Mutating a nanobody against a DUF4258 domain-containing protein

Target, the DUF4258 domain-containing protein from Candidatus Giovannonibacteria: MDYELTRHAKERMTERRISEKLLESAILHPNKLLYDEKDKIMFKKLYAGDKRLLIVVAERAKNNLKIITIIDTSKPEEYL

Starting nanobody, numbered sequentially along the chain: EVQLVESGGGLVQAGGSLRLSCVASGIGANIETMAWYRQPPGNERDWVATIRGDKIKYADSVKGRFTVSRDNAKNTLYLQMNSLEPEDTATYYCWDIKAAIWGQGTLVTVSS

Co-folded model of the target and the binder:
Amino acid sequence: MDYELTRHAKERMTERRISEKLLESAILHPNKLLYDEKDKIMFKKLYAGDKRLLIVVAERAKNNLKIITIIDTSKPEEYL
Amino acid sequence: EVQLVESGGGLVQAGGSLRLSCVASGIGANIETMAWYRQPPGNERDWVATIRGDKIKYADSVKGRFTVSRDNAKNTLYLQMNSLEPEDTATYYCWDIKAAIWGQGTLVTVSS
């Protein structure tokens, strides 16, 4: 699947041990998506038996997604 | 540019059915990797289903009631919604995952 993964987002994924497979699943079939009118998209994906939440922060760039960073939390109820 | 237009929304009684359409047009438009989302009041959209090639995945809340299909000749993605409940009331959007493009949405209202 084609998207632009920034160097910063790659570093965050490594630090938090988020696989590209999990990233792709969050983009393809998240639980929820927060859409800010024009520029910012947050894909929210439960994982690890719904005990953790991955938030993928992206921007729409021309005709592609640009993945800016990720947030990984053990408190999904605070963000859903 | 790719453009998406949803249609087929309306008012339906609980237990009823609707078929939504999403027509893709413009240079580079295709319906290979697409999703359906729905938005109740607010700015969050709930994922409904994703189609990627021949593989389709559904949210648990709609499995067995909703079916995604497509007609490549018409460049159109469909969402067949059966056994509708009031909780299905929302504006439904199709989403071109690769182009990051939304349609304008179509309103579905399910009455008791």

All structures and binding effects here were predicted by computer, and none was measured.

Step 1. For this binder, T to H at position 50, in CDR2, was predicted to hinder binding severely. T50 had hydrogen-bonded to the backbone of target L28 while resting against that residue. With histidine, the complex could not be modelled reliably, perhaps because the ring needed more room than the site offered. T50 stayed.

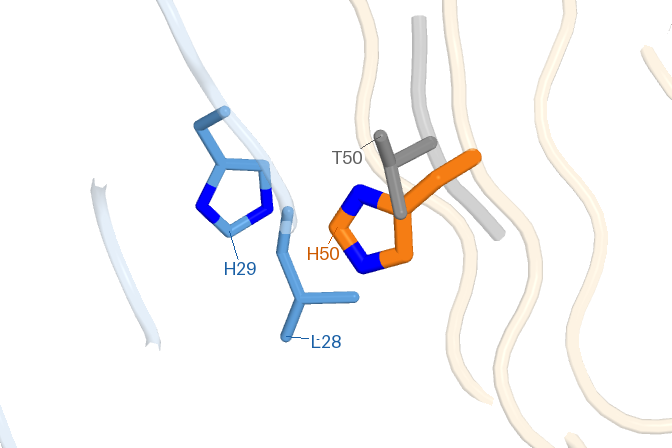
T to H at position 50 near target L28 and H29, with the old side chain gray, the new one orange and target residues blue. The close-ups each come from a single predicted structure, whose polar contacts are dashed; the discussion ignores those that don't recur across predictions.

Step 2. Predicted binding after I to V at position 97, in CDR3, was about the same. I97 had sat against target M1 and L28, whereas the shorter valine only grazed I27, L28 and L65. The looser fit carried no clear cost, but with nothing gained, isoleucine was kept.

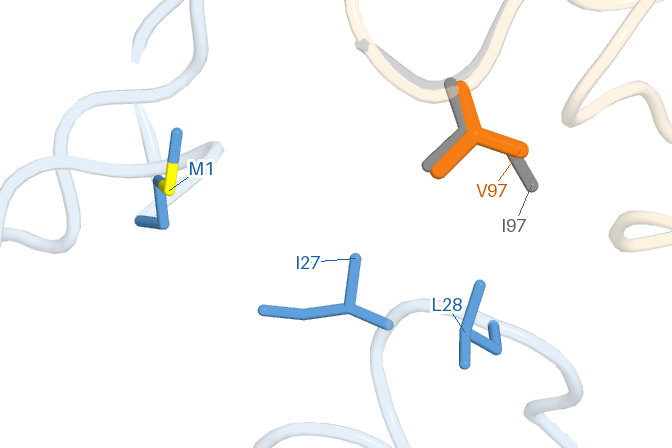
I to V at position 97, with target M1, I27 and L28.

Step 3. The variant with A to R at position 99 and I to W at position 101, both in CDR3, was predicted to bind more strongly than the running best. R99 brushed target R60 and N63, just as alanine had, and W101 touched R60 more lightly than isoleucine had. These contacts did not explain the gain, and neither mutation could be credited alone. Both were carried forward.

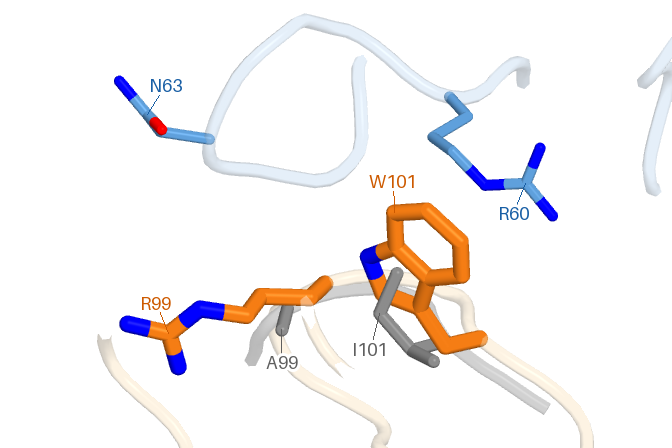
A to R at position 99 and I to W at position 101, with target R60 and N63.

Step 4. Following T to P at position 33, in CDR1, the binder was expected to hold the target about as tightly as the running best. Threonine had only skimmed target L28, while the nonpolar proline ring settled against it. The closer contact brought no clear benefit in this design, so T33 remained.

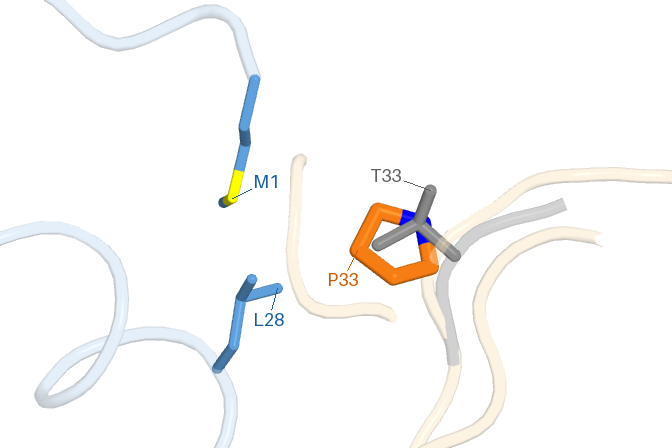
T to P at position 33, with target M1 and L28.

Step 5. T to H at position 33 hindered predicted binding. Histidine kept no stable contact with the target, giving up threonine's light touch on L28, and binder W95 also lost its contact with target I41. A larger, polar ring probably suited this hydrophobic spot less well than compact threonine or proline. The mutation was dropped.

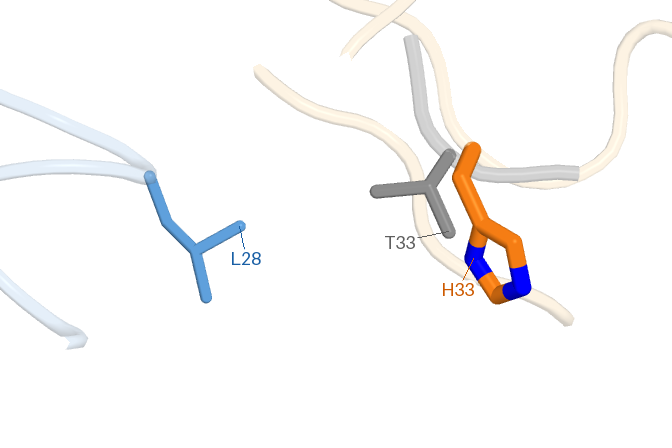
T to H at position 33, with target L28.

Step 6. Computed binding after T to S at position 50 was much weaker. Serine preserved the hydrogen bond to the backbone of target L28 but no longer nestled against that residue. Since serine is threonine minus a methyl group, this suggested that the hydroxyl alone was insufficient and that the small nonpolar contact mattered a great deal. T50 was retained.

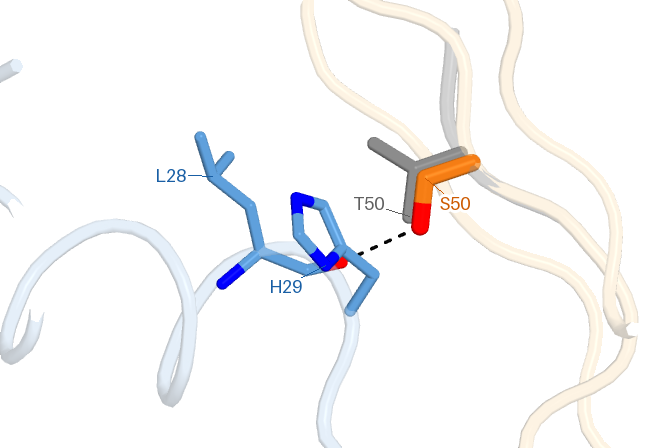
T to S at position 50, with target L28 and H29.

Step 7. The variant with R in place of T at position 50 was predicted to bind far less strongly than the running best. No dependable binding arrangement emerged, so there were no new contacts to read. A long, charged side chain was presumably hard to fit where threonine had lain close to the backbone of target L28. It was not kept.

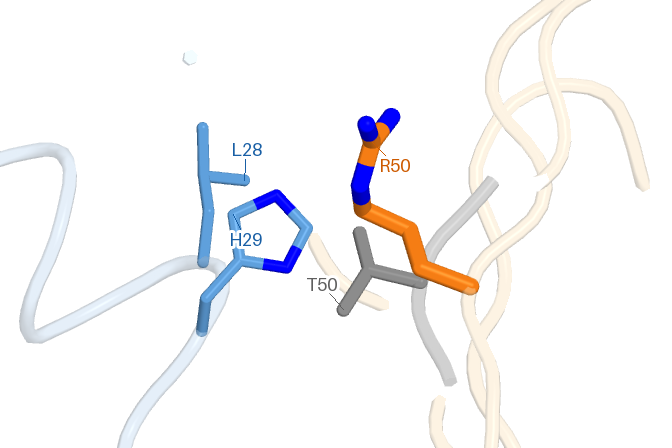
T to R at position 50, with target L28 and H29.

Step 8. Following T to V at position 50 and A to W at position 100, the binder was expected to hold the target much less tightly. Its placement became uncertain. Valine has threonine's shape but lacks the hydroxyl that bonded to target L28. Tryptophan added considerable bulk where A100 had lain against target R60 and hydrogen-bonded to it through the backbone. Either could have been responsible, and both were discarded.

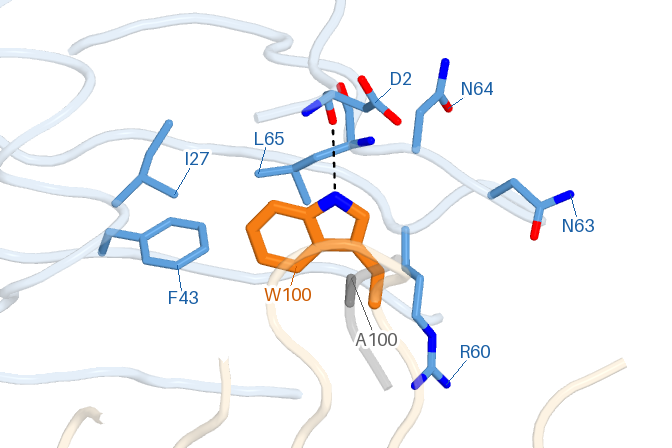
A to W at position 100, with target residues including F43, R60, N63 and L65.

Step 9. Together, R to A at position 52, in CDR2, and R to L at position 99 were predicted to hinder binding. R52 had formed a salt bridge with target E24 and leaned on L28, and alanine made no lasting contact in their place. L99 sat more firmly against target N63 than arginine had. The losses at 52 were a plausible cause, though the pairing left that unproven. Both arginines stayed.

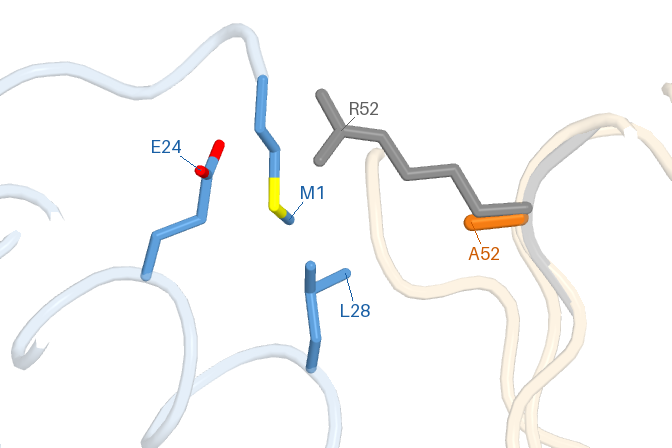
R to A at position 52, with target M1, E24 and L28.

Step 10. Predicted binding after T to E at position 50 and W to F at position 95 was far weaker. The model gave no trustworthy complex. Glutamate could not normally donate threonine's hydrogen bond to target L28, and phenylalanine shrank a CDR3 side chain that had covered target L33, I41 and F43. Earlier results made position 50 the likelier culprit, leaving the effect of F95 unknown. Neither was adopted.

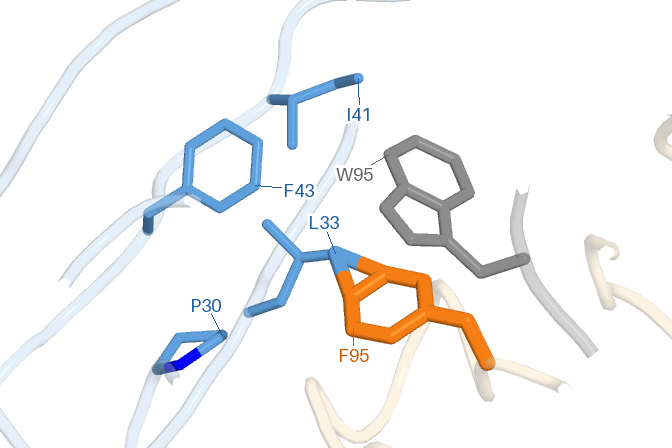
W to F at position 95, with target P30, L33, I41 and F43.

Step 11. The variant with R to K at position 52 and R to A at position 99 was computed to bind less strongly than the running best. K52 maintained the salt bridge with target E24 but lost the contact with L28. A99 still brushed R60, though no longer N63. Keeping the charge pair was thus not enough to protect this double mutant, although the loss could have come from either position. It was set aside.

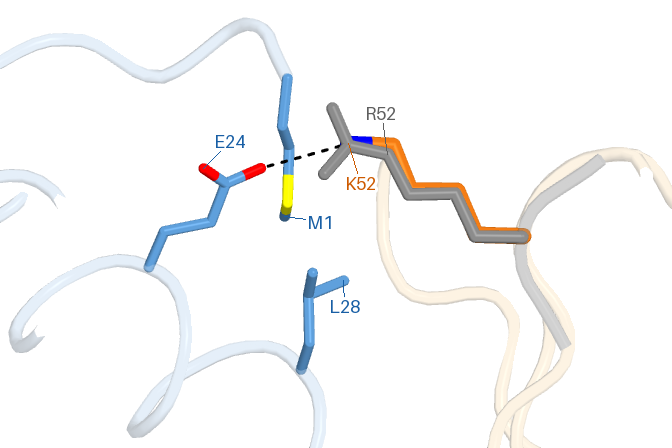
R to K at position 52, with target M1, E24 and L28.

Step 12. Following W to M at position 95, the binder was expected to grip the target more tightly. Tryptophan had spanned target L33, I41 and F43, while methionine rested on F43 alone, and binder K98 gained a contact with target M1. A slimmer, flexible side chain may have let CDR3 settle more comfortably, even though it covered less of the hydrophobic patch. M95 joined the running best.

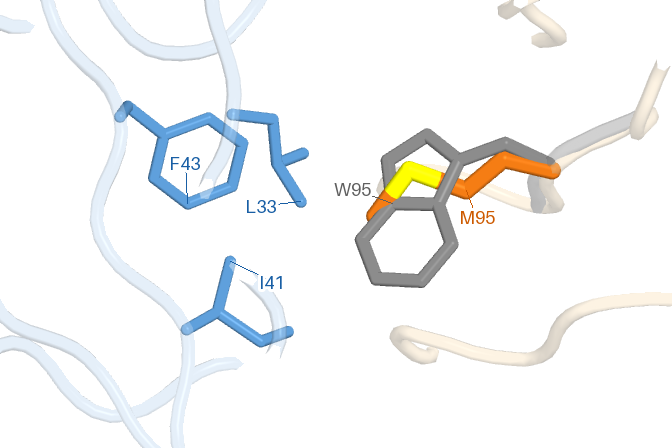
W to M at position 95, with target L33, I41 and F43.

Step 13. For this binder, I to F at position 97 with R to K at position 99 was predicted to hinder binding badly. F97 lay against target I27 and L28 instead of M1 and L28, and binder K98 also lost its hold on M1. K99 made only glancing contact with target R60 and K62. The aromatic ring may have been too bulky, but its effect was not separated from the lysine's. Both mutations were rejected.

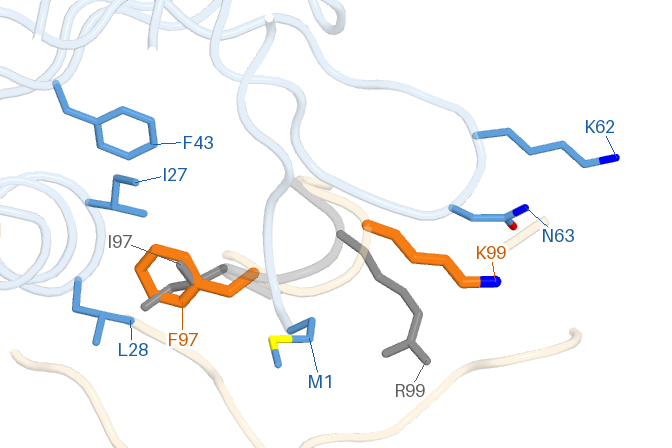
I to F at position 97 and R to K at position 99, with target M1, I27, L28, F43, K62 and N63.

Step 14. Computed binding after T to P at position 33, now made alongside M95, was stronger. Where threonine had skimmed target L28, proline fitted against both M1 and L28. Binder M95 picked up target L33, and binder K98 traded target M1 for N64. The same mutation had been neutral in step 4, so its benefit apparently depended on the change at position 95. P33 was carried forward.

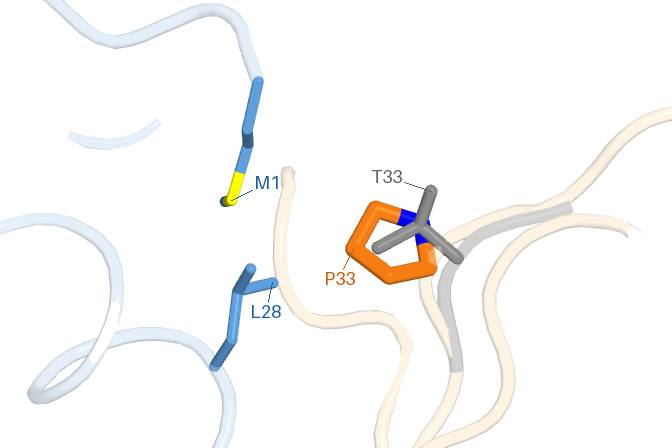
T to P at position 33, with target M1 and L28.

Step 15. The variant with R to D at position 99 was predicted to bind less strongly than the running best. Arginine had lightly touched target R60 and N63, and aspartate did likewise while also brushing N64. An acid might have been expected to pair with R60, but no salt bridge appeared. These faint contacts did not account for the decline, and R99 stayed.

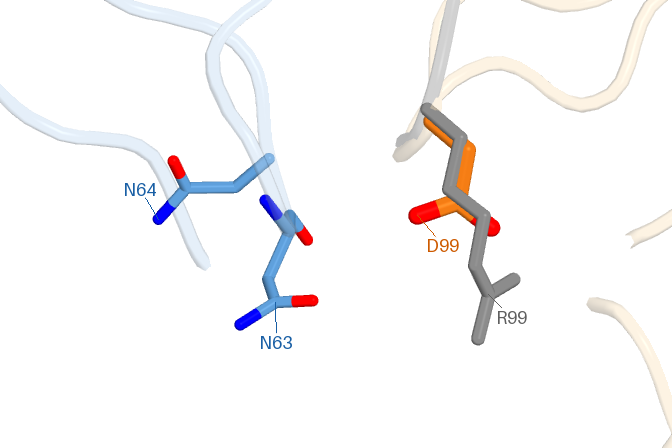
R to D at position 99, with target N63 and N64.

Step 16. Following T to S at position 50 and R to K at position 99, the binder was expected to hold the target less tightly. Serine again kept the hydrogen bond to target L28 but lost the snug contact. K99 gained a backbone hydrogen bond to target R60, while binder A100 stopped resting against that residue. The result agreed with step 6 on the value of threonine's methyl group, though lysine's share was unknown. Neither was kept.

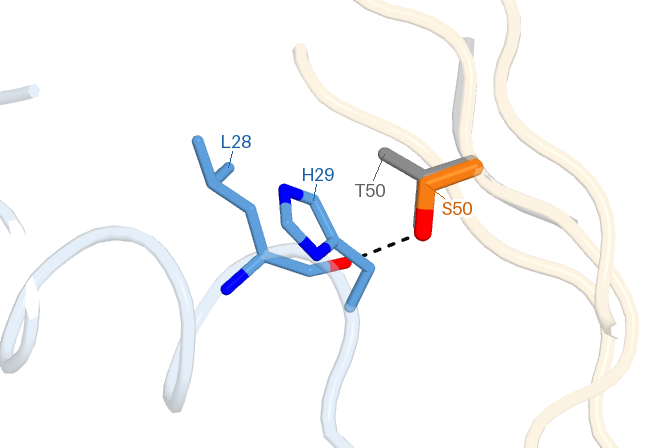
T to S at position 50, with target L28 and H29.

Step 17. M to L at position 95 was predicted to hinder binding greatly. Methionine had been seated against target L33 and F43, whereas leucine only grazed L33. The two are similar in size and both hydrophobic, so shape was the likely difference: branched leucine apparently could not reach F43, which both methionine and tryptophan had contacted. M95 remained.

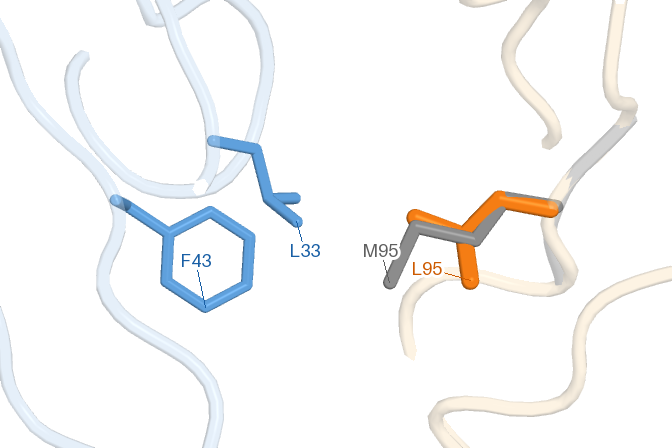
M to L at position 95, with target L33 and F43.

Step 18. Predicted binding after R to F at position 52 was essentially unchanged. Arginine, by now contributing only its salt bridge with target E24, gave way to a ring lying against target M1 and L28. Hydrophobic contact seemed to compensate for the lost charge pair, something alanine could not have offered in step 9. With no net gain, R52 was kept.

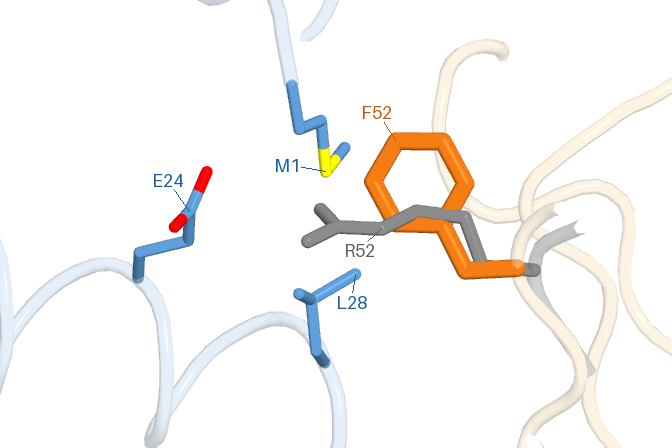
R to F at position 52, with target M1, E24 and L28.

Step 19. The variant with I to W at position 97 was computed to bind much less strongly than the running best. Tryptophan contacted target F43 and L65 instead of M1 and L28, and the binder shifted on the target. Binder P33 came away from L28, M95 from F43 and K98 from N64. The large ring probably could not fit without displacing its neighbours, consistent with the F97 variant in step 13. I97 stayed.

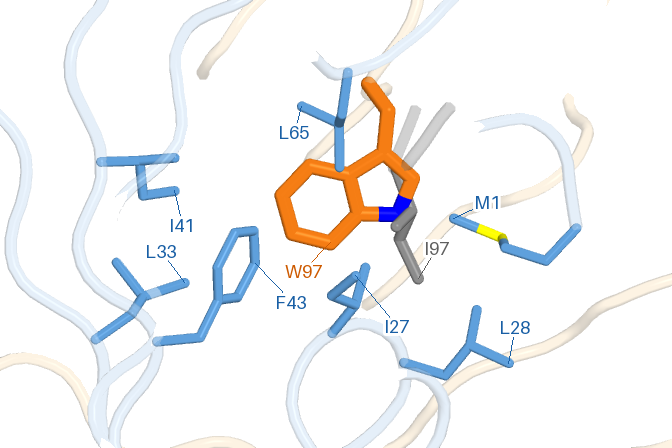
I to W at position 97, with target M1, I27, L28, L33, I41, F43 and L65.

The best design overall came from step 14 and carried P33, M95, R99 and W101. It was predicted to bind far more strongly than the starting nanobody, with a confidently modelled interface.

Final sequence: EVQLVESGGGLVQAGGSLRLSCVASGIGANIEPMAWYRQPPGNERDWVATIRGDKIKYADSVKGRFTVSRDNAKNTLYLQMNSLEPEDTATYYCMDIKRAWWGQGTLVTVSS

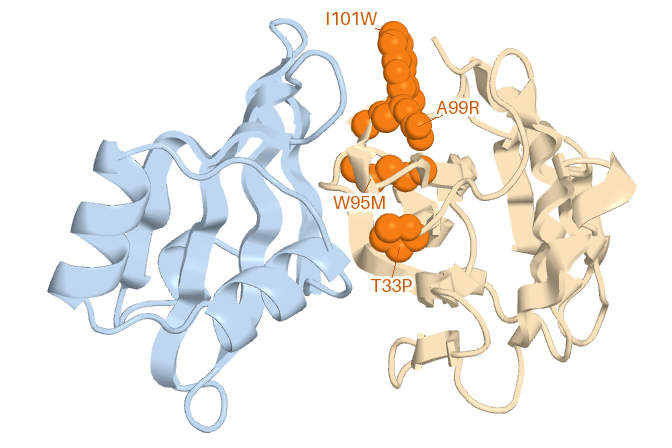
The final complex, with the target pale blue, the binder pale orange and the side chains that differ from the start as orange spheres.

For this target, the predictions favored a close, compact fit around its L28 and M1. Binder position 50 needed threonine, apparently for both its hydroxyl and its methyl group, and every variant that replaced it fared worse. Position 97 suited isoleucine or valine, and position 33 suited proline once M95 was present. At position 52, arginine paired with target E24 and phenylalanine against the hydrophobic surface served about equally well. Over target L33 and F43, flexible methionine was the preferred residue at binder position 95. R99 and W101, near target R60, helped as a pair for reasons that remained unclear.

The binder's framework supplied much of the remaining modelled interface, although these positions were never varied. Y37, W47 and W102 laid aromatic rings against the target's stretch from H29 to Y35. R45 and W47 made backbone hydrogen bonds with target L33 and N31, and the acidic E44 and D46 paired with target K44 and K32.

The predictions argued against histidine at binder position 33, aromatic bulk at 97, leucine at 95 and aspartate at 99. They also warned against trusting a mutation because it looks conservative: serine for threonine at 50 and leucine for methionine at 95 each cost a great deal of predicted binding.